# Side-chain changes in a minibinder against a Bacteroidota adhesin domain

## The starting complex

The starting design was an 86-residue minibinder of three helices, modelled against an auto-transporter adhesin head GIN domain-containing protein from Bacteroidota.

Target sequence: MKKIILFLLITLNIGFIYGQTDGVSIIINNNKDIIETELNKTITFYIKGLSVSEIDRFKSGLKQIQGIKLHFLTLTNQQLNVANGKIEMTKTYDKKQLITFLGKYNIKEIVINGKPKTVKDFFYKKENGQLITK

Starting design: SEAYRREVLRRLRIILKVLKFLYKAYENEEDKSETDLEVLKLLAPAIKRARKSIKEVKKEKDEKTMKSHHQTVQIKLLEVYNKMPD

The two are predicted to dock like this:
């Protein structure tokens, strides 16, 4: 009973607003899902908008990026095309390769704590209004 | 636009009402399973996120940011759904 109510809510309420469902979104619920130490950075995230076959390719592509360790990427909801994942990045990970890779999948923004950031703003630090790309 | 904001708010308010109903239903169970307690642990932050998102969408001018708040609440719904027994 209770789960059926929530299924109906997901189906009816999460549908298209003004016909817009295009694009792939990376969603990080809270800042605490980003854990940075002296040795690495770990991000737990959701990705919405990839088909089952695209998820397999995305997983394979992530594994090829220098300094990136993919802990898991698992489909959690087929109707919404949502997967849950966790990556670990060493201090020397290939940031440019990762950003380019995300661009191949039309991921232009990452949602953190309900607010969008561009992929570049997420990965590069800003000083005096300018991105630091080094 | 105002039309987009109104639709996002309508959906968020329905989500909030259903989440609060479910919270009370689980809270009122006399013999809660461990799974029921885990669902309650997810419902509370989902309700909090929905309330916060409604407040933020009311004052937000950027439709992309309104959409992002809605997407985050959808993920919270999914977390609750996935914890519930079949």
């Amino acid at each position: 009973m209770k789960k059926i109510i929530l299924f109906l809510l997901i189906t009816l309420n999460i549908g298209f607003i003004y016909g817009q469902t295009d694009g792939v979104s990376i969603i990080i619920n809270n800042n605490k899902d980003i854990i940075e130490t002296e040795l690495n950075k770990t991000i737990t995230f959701y990705i919405k908008g990839l088909s089952v076959s695209e998820i397999d390719r995305f997983k394979s592509g992530l594994k090829q990026i220098q300094g990136i360790k993919l802990h898991f990427l698992t489909l959690t909801n087929q109707q919404l095309n949502v997967a849950n994942g966790k990556i670990e990045m060493t201090k020397t990970y290939d940031k440019k390769q990762l950003i380019t890779f995300l661009g191949k999948y039309n991921i232009k923004e990452i949602v953190i704590n309900g607010k969008p950031k561009t992929v570049k703003d997420f990965f590069y630090k800003k000083e005096n209004g300018q991105l630091i790309t080094k | 636009s105002e039309a987009y904001r109104r639709e996002v708010l309508r959906r968020l308010r329905i989500i909030l009402k259903v989440l609060k109903f479910l919270y009370k239903a689980y809270e009122n169970e006399e013999d809660k399973s461990e799974t029921d307690l885990e669902v309650l642990k997810l419902l509370a932050p989902a309700i909090k996120r929905a309330r916060k998102s409604i407040k933020e969408v009311k004052k937000e001018k950027d439709e992309k940011t309104m959409k992002s708040h809605h997407q985050t609440v959808q993920i919270k719904l999914l977390e609750v759904y996935n914890k519930m027994p079949d």

The binder's helices 1 and 3 lay along the target's largely hydrophobic N-terminal helix. Helix 3 also crossed the strands bearing target I27, Y46 and V111, while R49 of helix 2 reached the loops at target N29 and N113. All structures and changes in binding described here were computed, not measured. Each variant was compared with the working design, the best obtained up to that point.

## The target's N-terminal helix and the N29 loop

R11E with L78S was predicted to impair binding severely. Binder R11 had hydrogen-bonded to the backbone of target N13, G15 and F16, and L78 had rested against target N77 and V82. The variant could not be placed reliably on the target. Glutamate cannot donate hydrogen bonds as arginine does, and serine offers little hydrophobic surface, so either may have contributed.

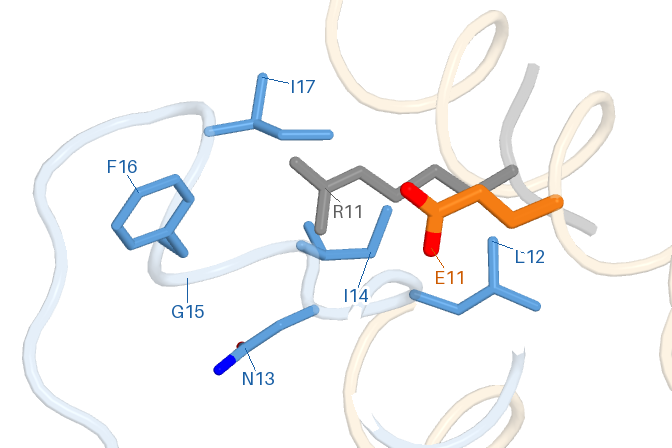
R11E beside target L12 to I17, with the old side chain in gray, the new one in orange and target residues in blue. The close-ups each come from a single predicted structure, whose polar contacts are dashed; the description keeps to bonds found in a majority of the models.

V18L with Y81F came out behind in the prediction. Binder V18 had touched target L9, and Y81 had lain against target K3, L6, F7 and I10. One mutation added bulk and the other removed a hydroxyl, but without a dependable model of the complex the cause remained unclear.

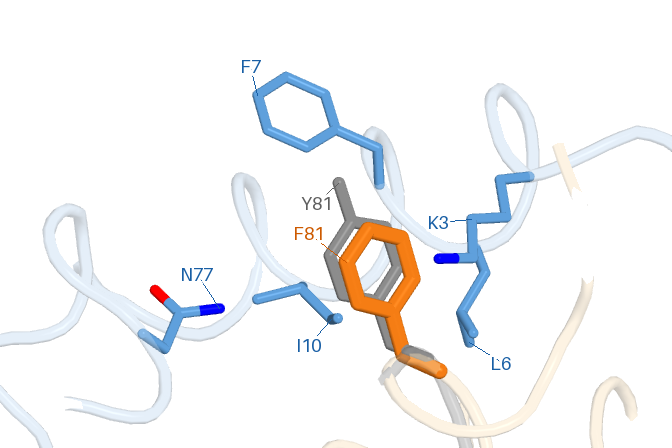
Y81F with target K3, L6, F7, I10 and N77.

K76Y was predicted to improve binding and entered the working design. The lysine had only grazed target N29 and N30, whereas the tyrosine packed against N29. Its flat ring probably covered the loop better, although binder Y4 and R11 lost contact with target I17, and Q71 lost its hydrogen bond to target S25.

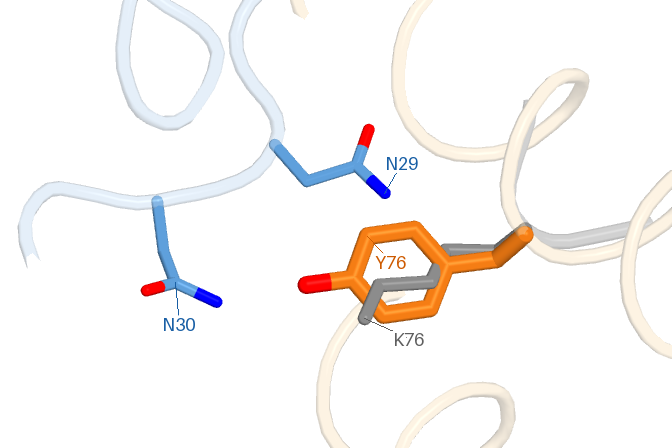
K76Y next to target N29 and N30.

## The middle of the interface

Together, K64R, K67R and H70F were expected to help, and all were retained. Binder position 64 kept its salt bridge to target E109, and position 67 switched from target D22 to E109. Where histidine had made little contact, F70 met target L12 and F16. Both charge pairing and hydrophobic burial were plausible sources of the gain.

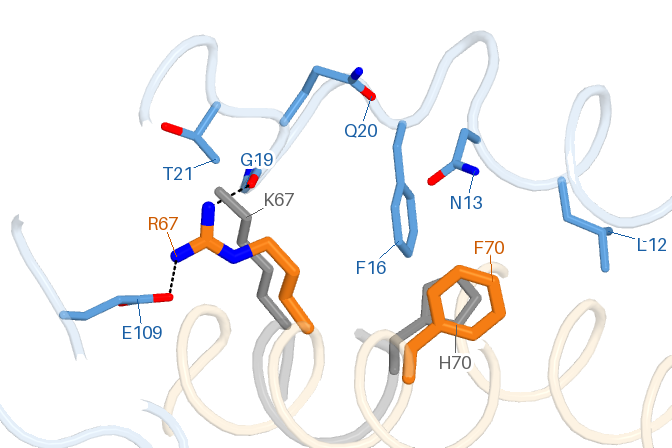
K67R and H70F with target residues including L12, F16 and E109.

The pair L77R and E79Q was predicted to be harmful. Binder L77 had packed on target I5 and L9; arginine hydrogen-bonded to the backbone of target L6 but brought a charge among L6, L9 and I10. Q79 still bonded to target Y46 but no longer to N29, and binder R64 lost its salt bridge. The poorly matched charge was a likely, though unproven, cause.

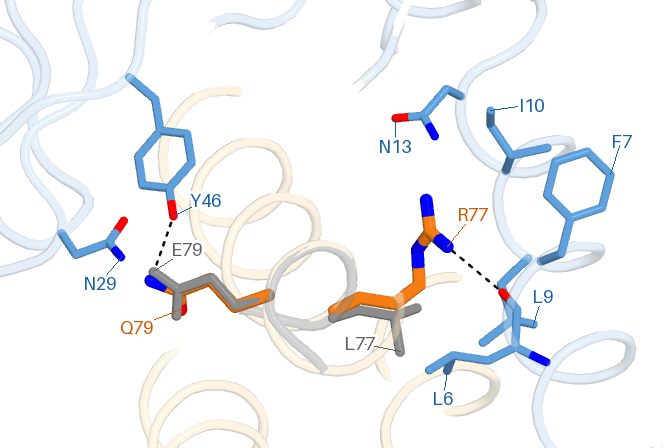
L77R and E79Q with target residues including L6, L9, I10, N29 and Y46.

R11K left predicted binding essentially unchanged and was not adopted. Lysine preserved the packing on target L12 and F16 and the hydrogen bond to the L12 backbone, losing the one to target I14. Another long, positive donor apparently sufficed.

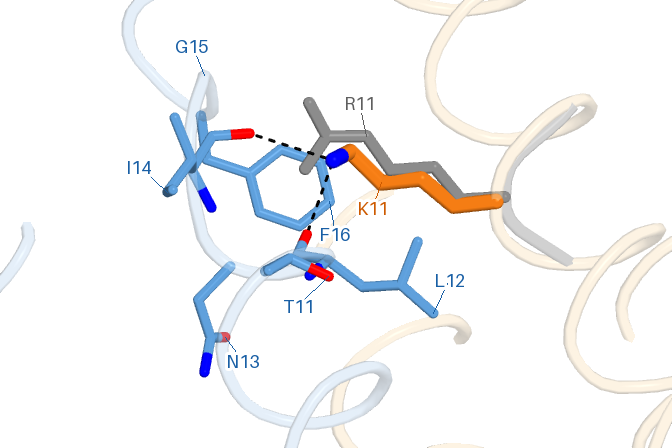
R11K beside target T11 to F16.

S68G combined with Q74M was predicted to stabilize the complex, and both were carried forward. Glycine gave up most of the serine's contact with target V111 and P116. Methionine exchanged a hydrogen bond to target N13 for packing on I10, N13 and I17, which may have suited this nonpolar surface. Binder Y4 also gained contact with target Q20, and T72 with target N29.

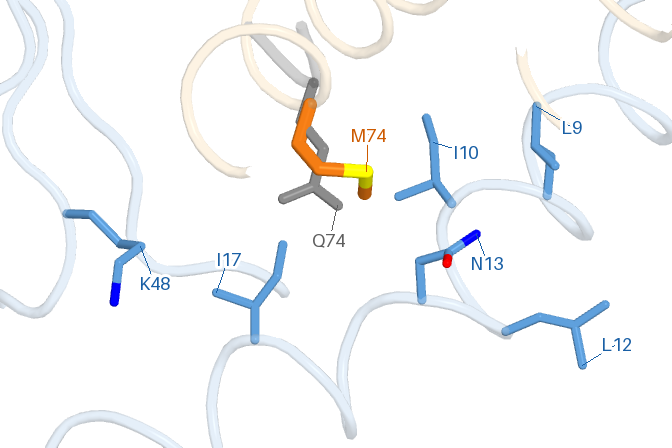
Q74M with target residues including I10, N13 and I17.

## Around the binder's C-terminal end

L22I with E79I was predicted to be harmless, but offered no gain and was set aside. Binder I22 kept contact with target K2 while losing L6. I79 still packed on target Y46 without the glutamate's hydrogen bond, suggesting that this bond was dispensable.

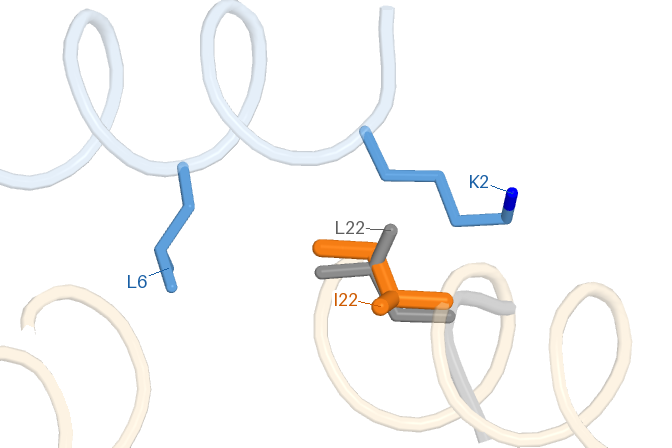
L22I with target K2 and L6.

The prediction for D86N was likewise level with the working design, which stayed as it was. The salt bridge to target K3 disappeared and the asparagine made little contact, so this terminal charge pair seemed to contribute little.

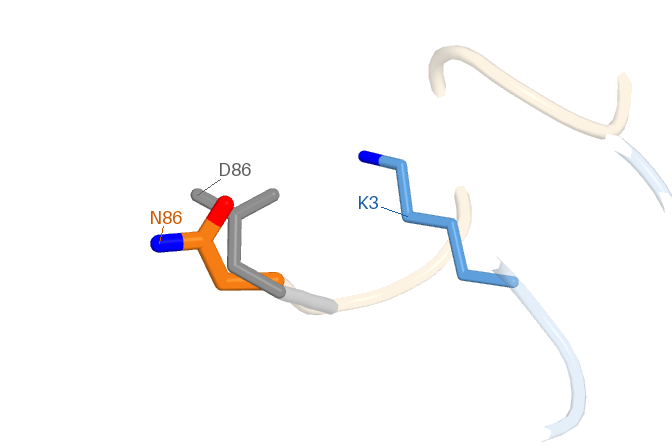
D86N next to target K3.

H69T, L78E and Y81A together were expected to hurt considerably. Binder T69 kept the backbone hydrogen bond to target G114 but lost the packing there. E78 formed a salt bridge with target K48, yet placed a charge against target I10 and V82. Alanine retained packing only on target L6, giving up the tyrosine's cover of K3, F7 and I10. Poorer hydrophobic burial probably outweighed the new charge pair.

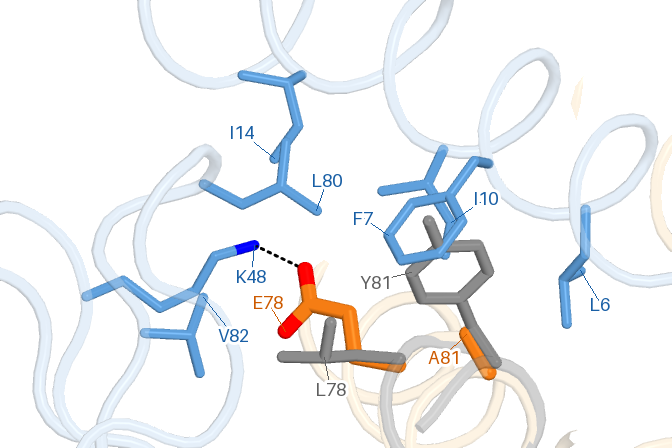
L78E and Y81A with target residues including L6, F7, I10, K48 and V82.

N82D made no appreciable difference to predicted binding and was not kept. Aspartate lost the asparagine's hydrogen bond to the backbone of target T76, while binder L78 gained contact with target L80. The bond appeared unnecessary.

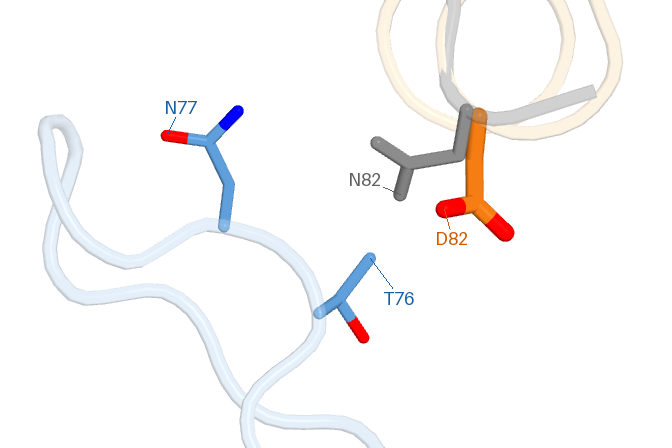
N82D with target T76 and N77.

## Helix 3 against the target's loops and strands

T72K was predicted to destabilize the complex greatly. Threonine had simply rested on target N29, whereas lysine packed on and hydrogen-bonded to both N29 and N113. However, binder R49 lost its bond to the N29 backbone, and Y4 separated from target Q20. The long, positive side chain may have competed with R49 and shifted the binder, though the contacts did not fully explain so large a loss.

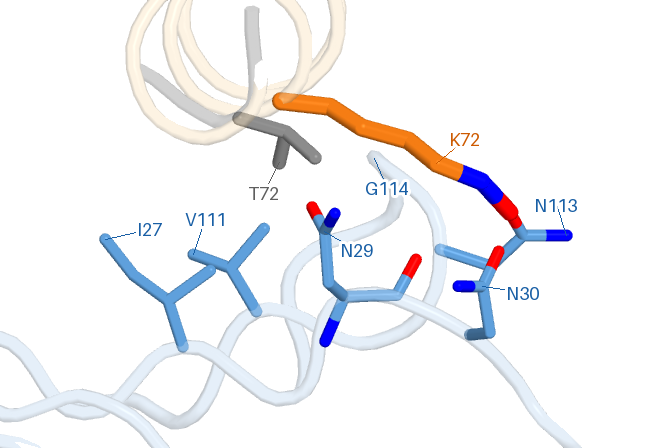
T72K with target residues including N29, N113 and G114.

The combination of H69Q, L78I, N82E and D86N came out ahead in the prediction and became the working design. Binder Q69 added a hydrogen bond to the backbone of target N113, and I78 moved from target N77 and V82 to the hydrophobic I10 and L80. E82 traded the bond to the target T76 backbone for one to N77, and N86 hydrogen-bonded to target K3 in place of the salt bridge. Since D86N alone had been neutral, the gain probably arose among the other mutations.

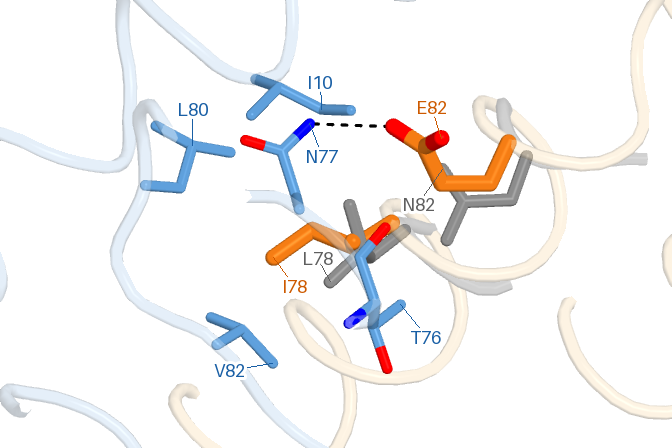
L78I and N82E with target I10, T76, N77, L80 and V82.

## The flanks of the target's N-terminal helix

A variant carrying L22E, R49T, G68L and P85A fell far behind in the prediction. Binder L22 had packed on target K2 and L6, and R49 had bonded to the N29 and N113 loops; G68 and P85 had made little contact. No reliable bound arrangement emerged. A charge beside target L6, lost reach at position 49 and crowding near target V111 were all possible causes.

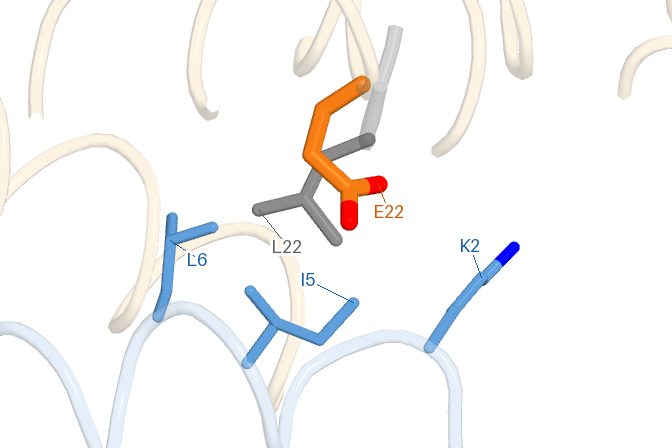
L22E with target K2, I5 and L6.

R11M, I15L, I78V and Y81H were jointly predicted to impair binding. Methionine lost the arginine's hydrogen bonds to target L12 and N13. Binder L15 moved from target L9 to L12, and V78 from target I10 and L80 to L9. H81 left target F7 and I10 and lay against K2, I5, L6 and L9. These changes suggested that the target helix had slipped into a less favorable register.

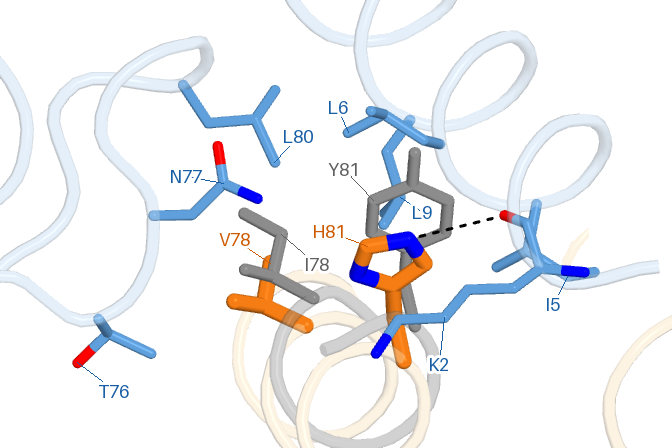
Y81H and I78V with target residues including K2, I5, L6, L9 and L80.

E29Y with R67Y and V80K was predicted to be very harmful. Salt bridges were lost from binder position 29 to target K2 and from position 67 to target E109, although Y67 gained contact with target F16 and I17. Unlike the valine, which had packed on target L6, K80 found no stable partner. The new aromatic contacts apparently could not offset these losses.

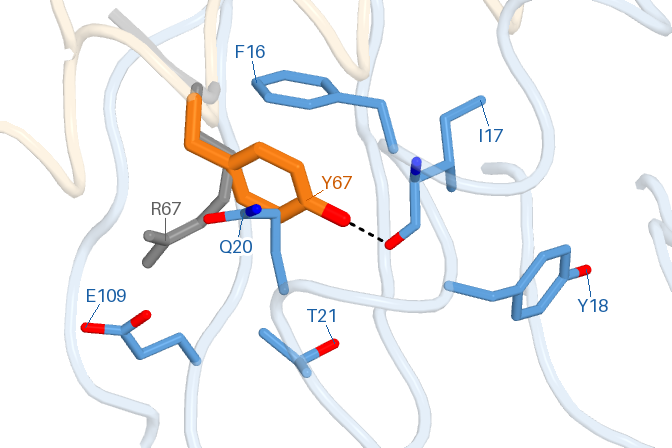
R67Y with target residues including F16, I17, Q20 and E109.

## What the target asks of a binder

The best design overall carried K64R, K67R, S68G, H69Q, H70F, Q74M, K76Y, L78I, N82E and D86N. It was predicted to bind far better than the starting design, with a confidently modelled interface.

Final design: SEAYRREVLRRLRIILKVLKFLYKAYENEEDKSETDLEVLKLLAPAIKRARKSIKEVKKEKDERTMRGQFQTVMIYLIEVYEKMPN

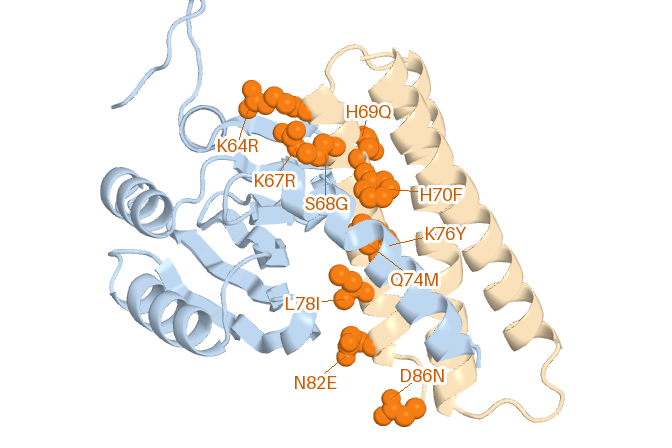
The final complex, with the target in pale blue, the binder in pale orange and side chains that differ from the start as orange spheres.

The predictions favored a nonpolar face against the target's N-terminal helix, supplied by binder L22, F70, M74, L77, I78, V80 and Y81. Around it, they favored a long positive donor at binder position 11, tyrosine at 76 over target N29, arginines at 64 and 67 near target E109, and R49 and Q69 bonding to the N113 loop. The E29 salt bridge to target K2 also persisted. The polar bonds of binder positions 79, 82 and 86 appeared more expendable.

The predictions disfavored lysine at binder position 72, as well as variants that put charges at 22, 77, 78 or 80 or replaced Y81. Only the mutations at 11, 72, 76, 82 and 86 were examined singly, so the other preferences remained inferences from combined changes.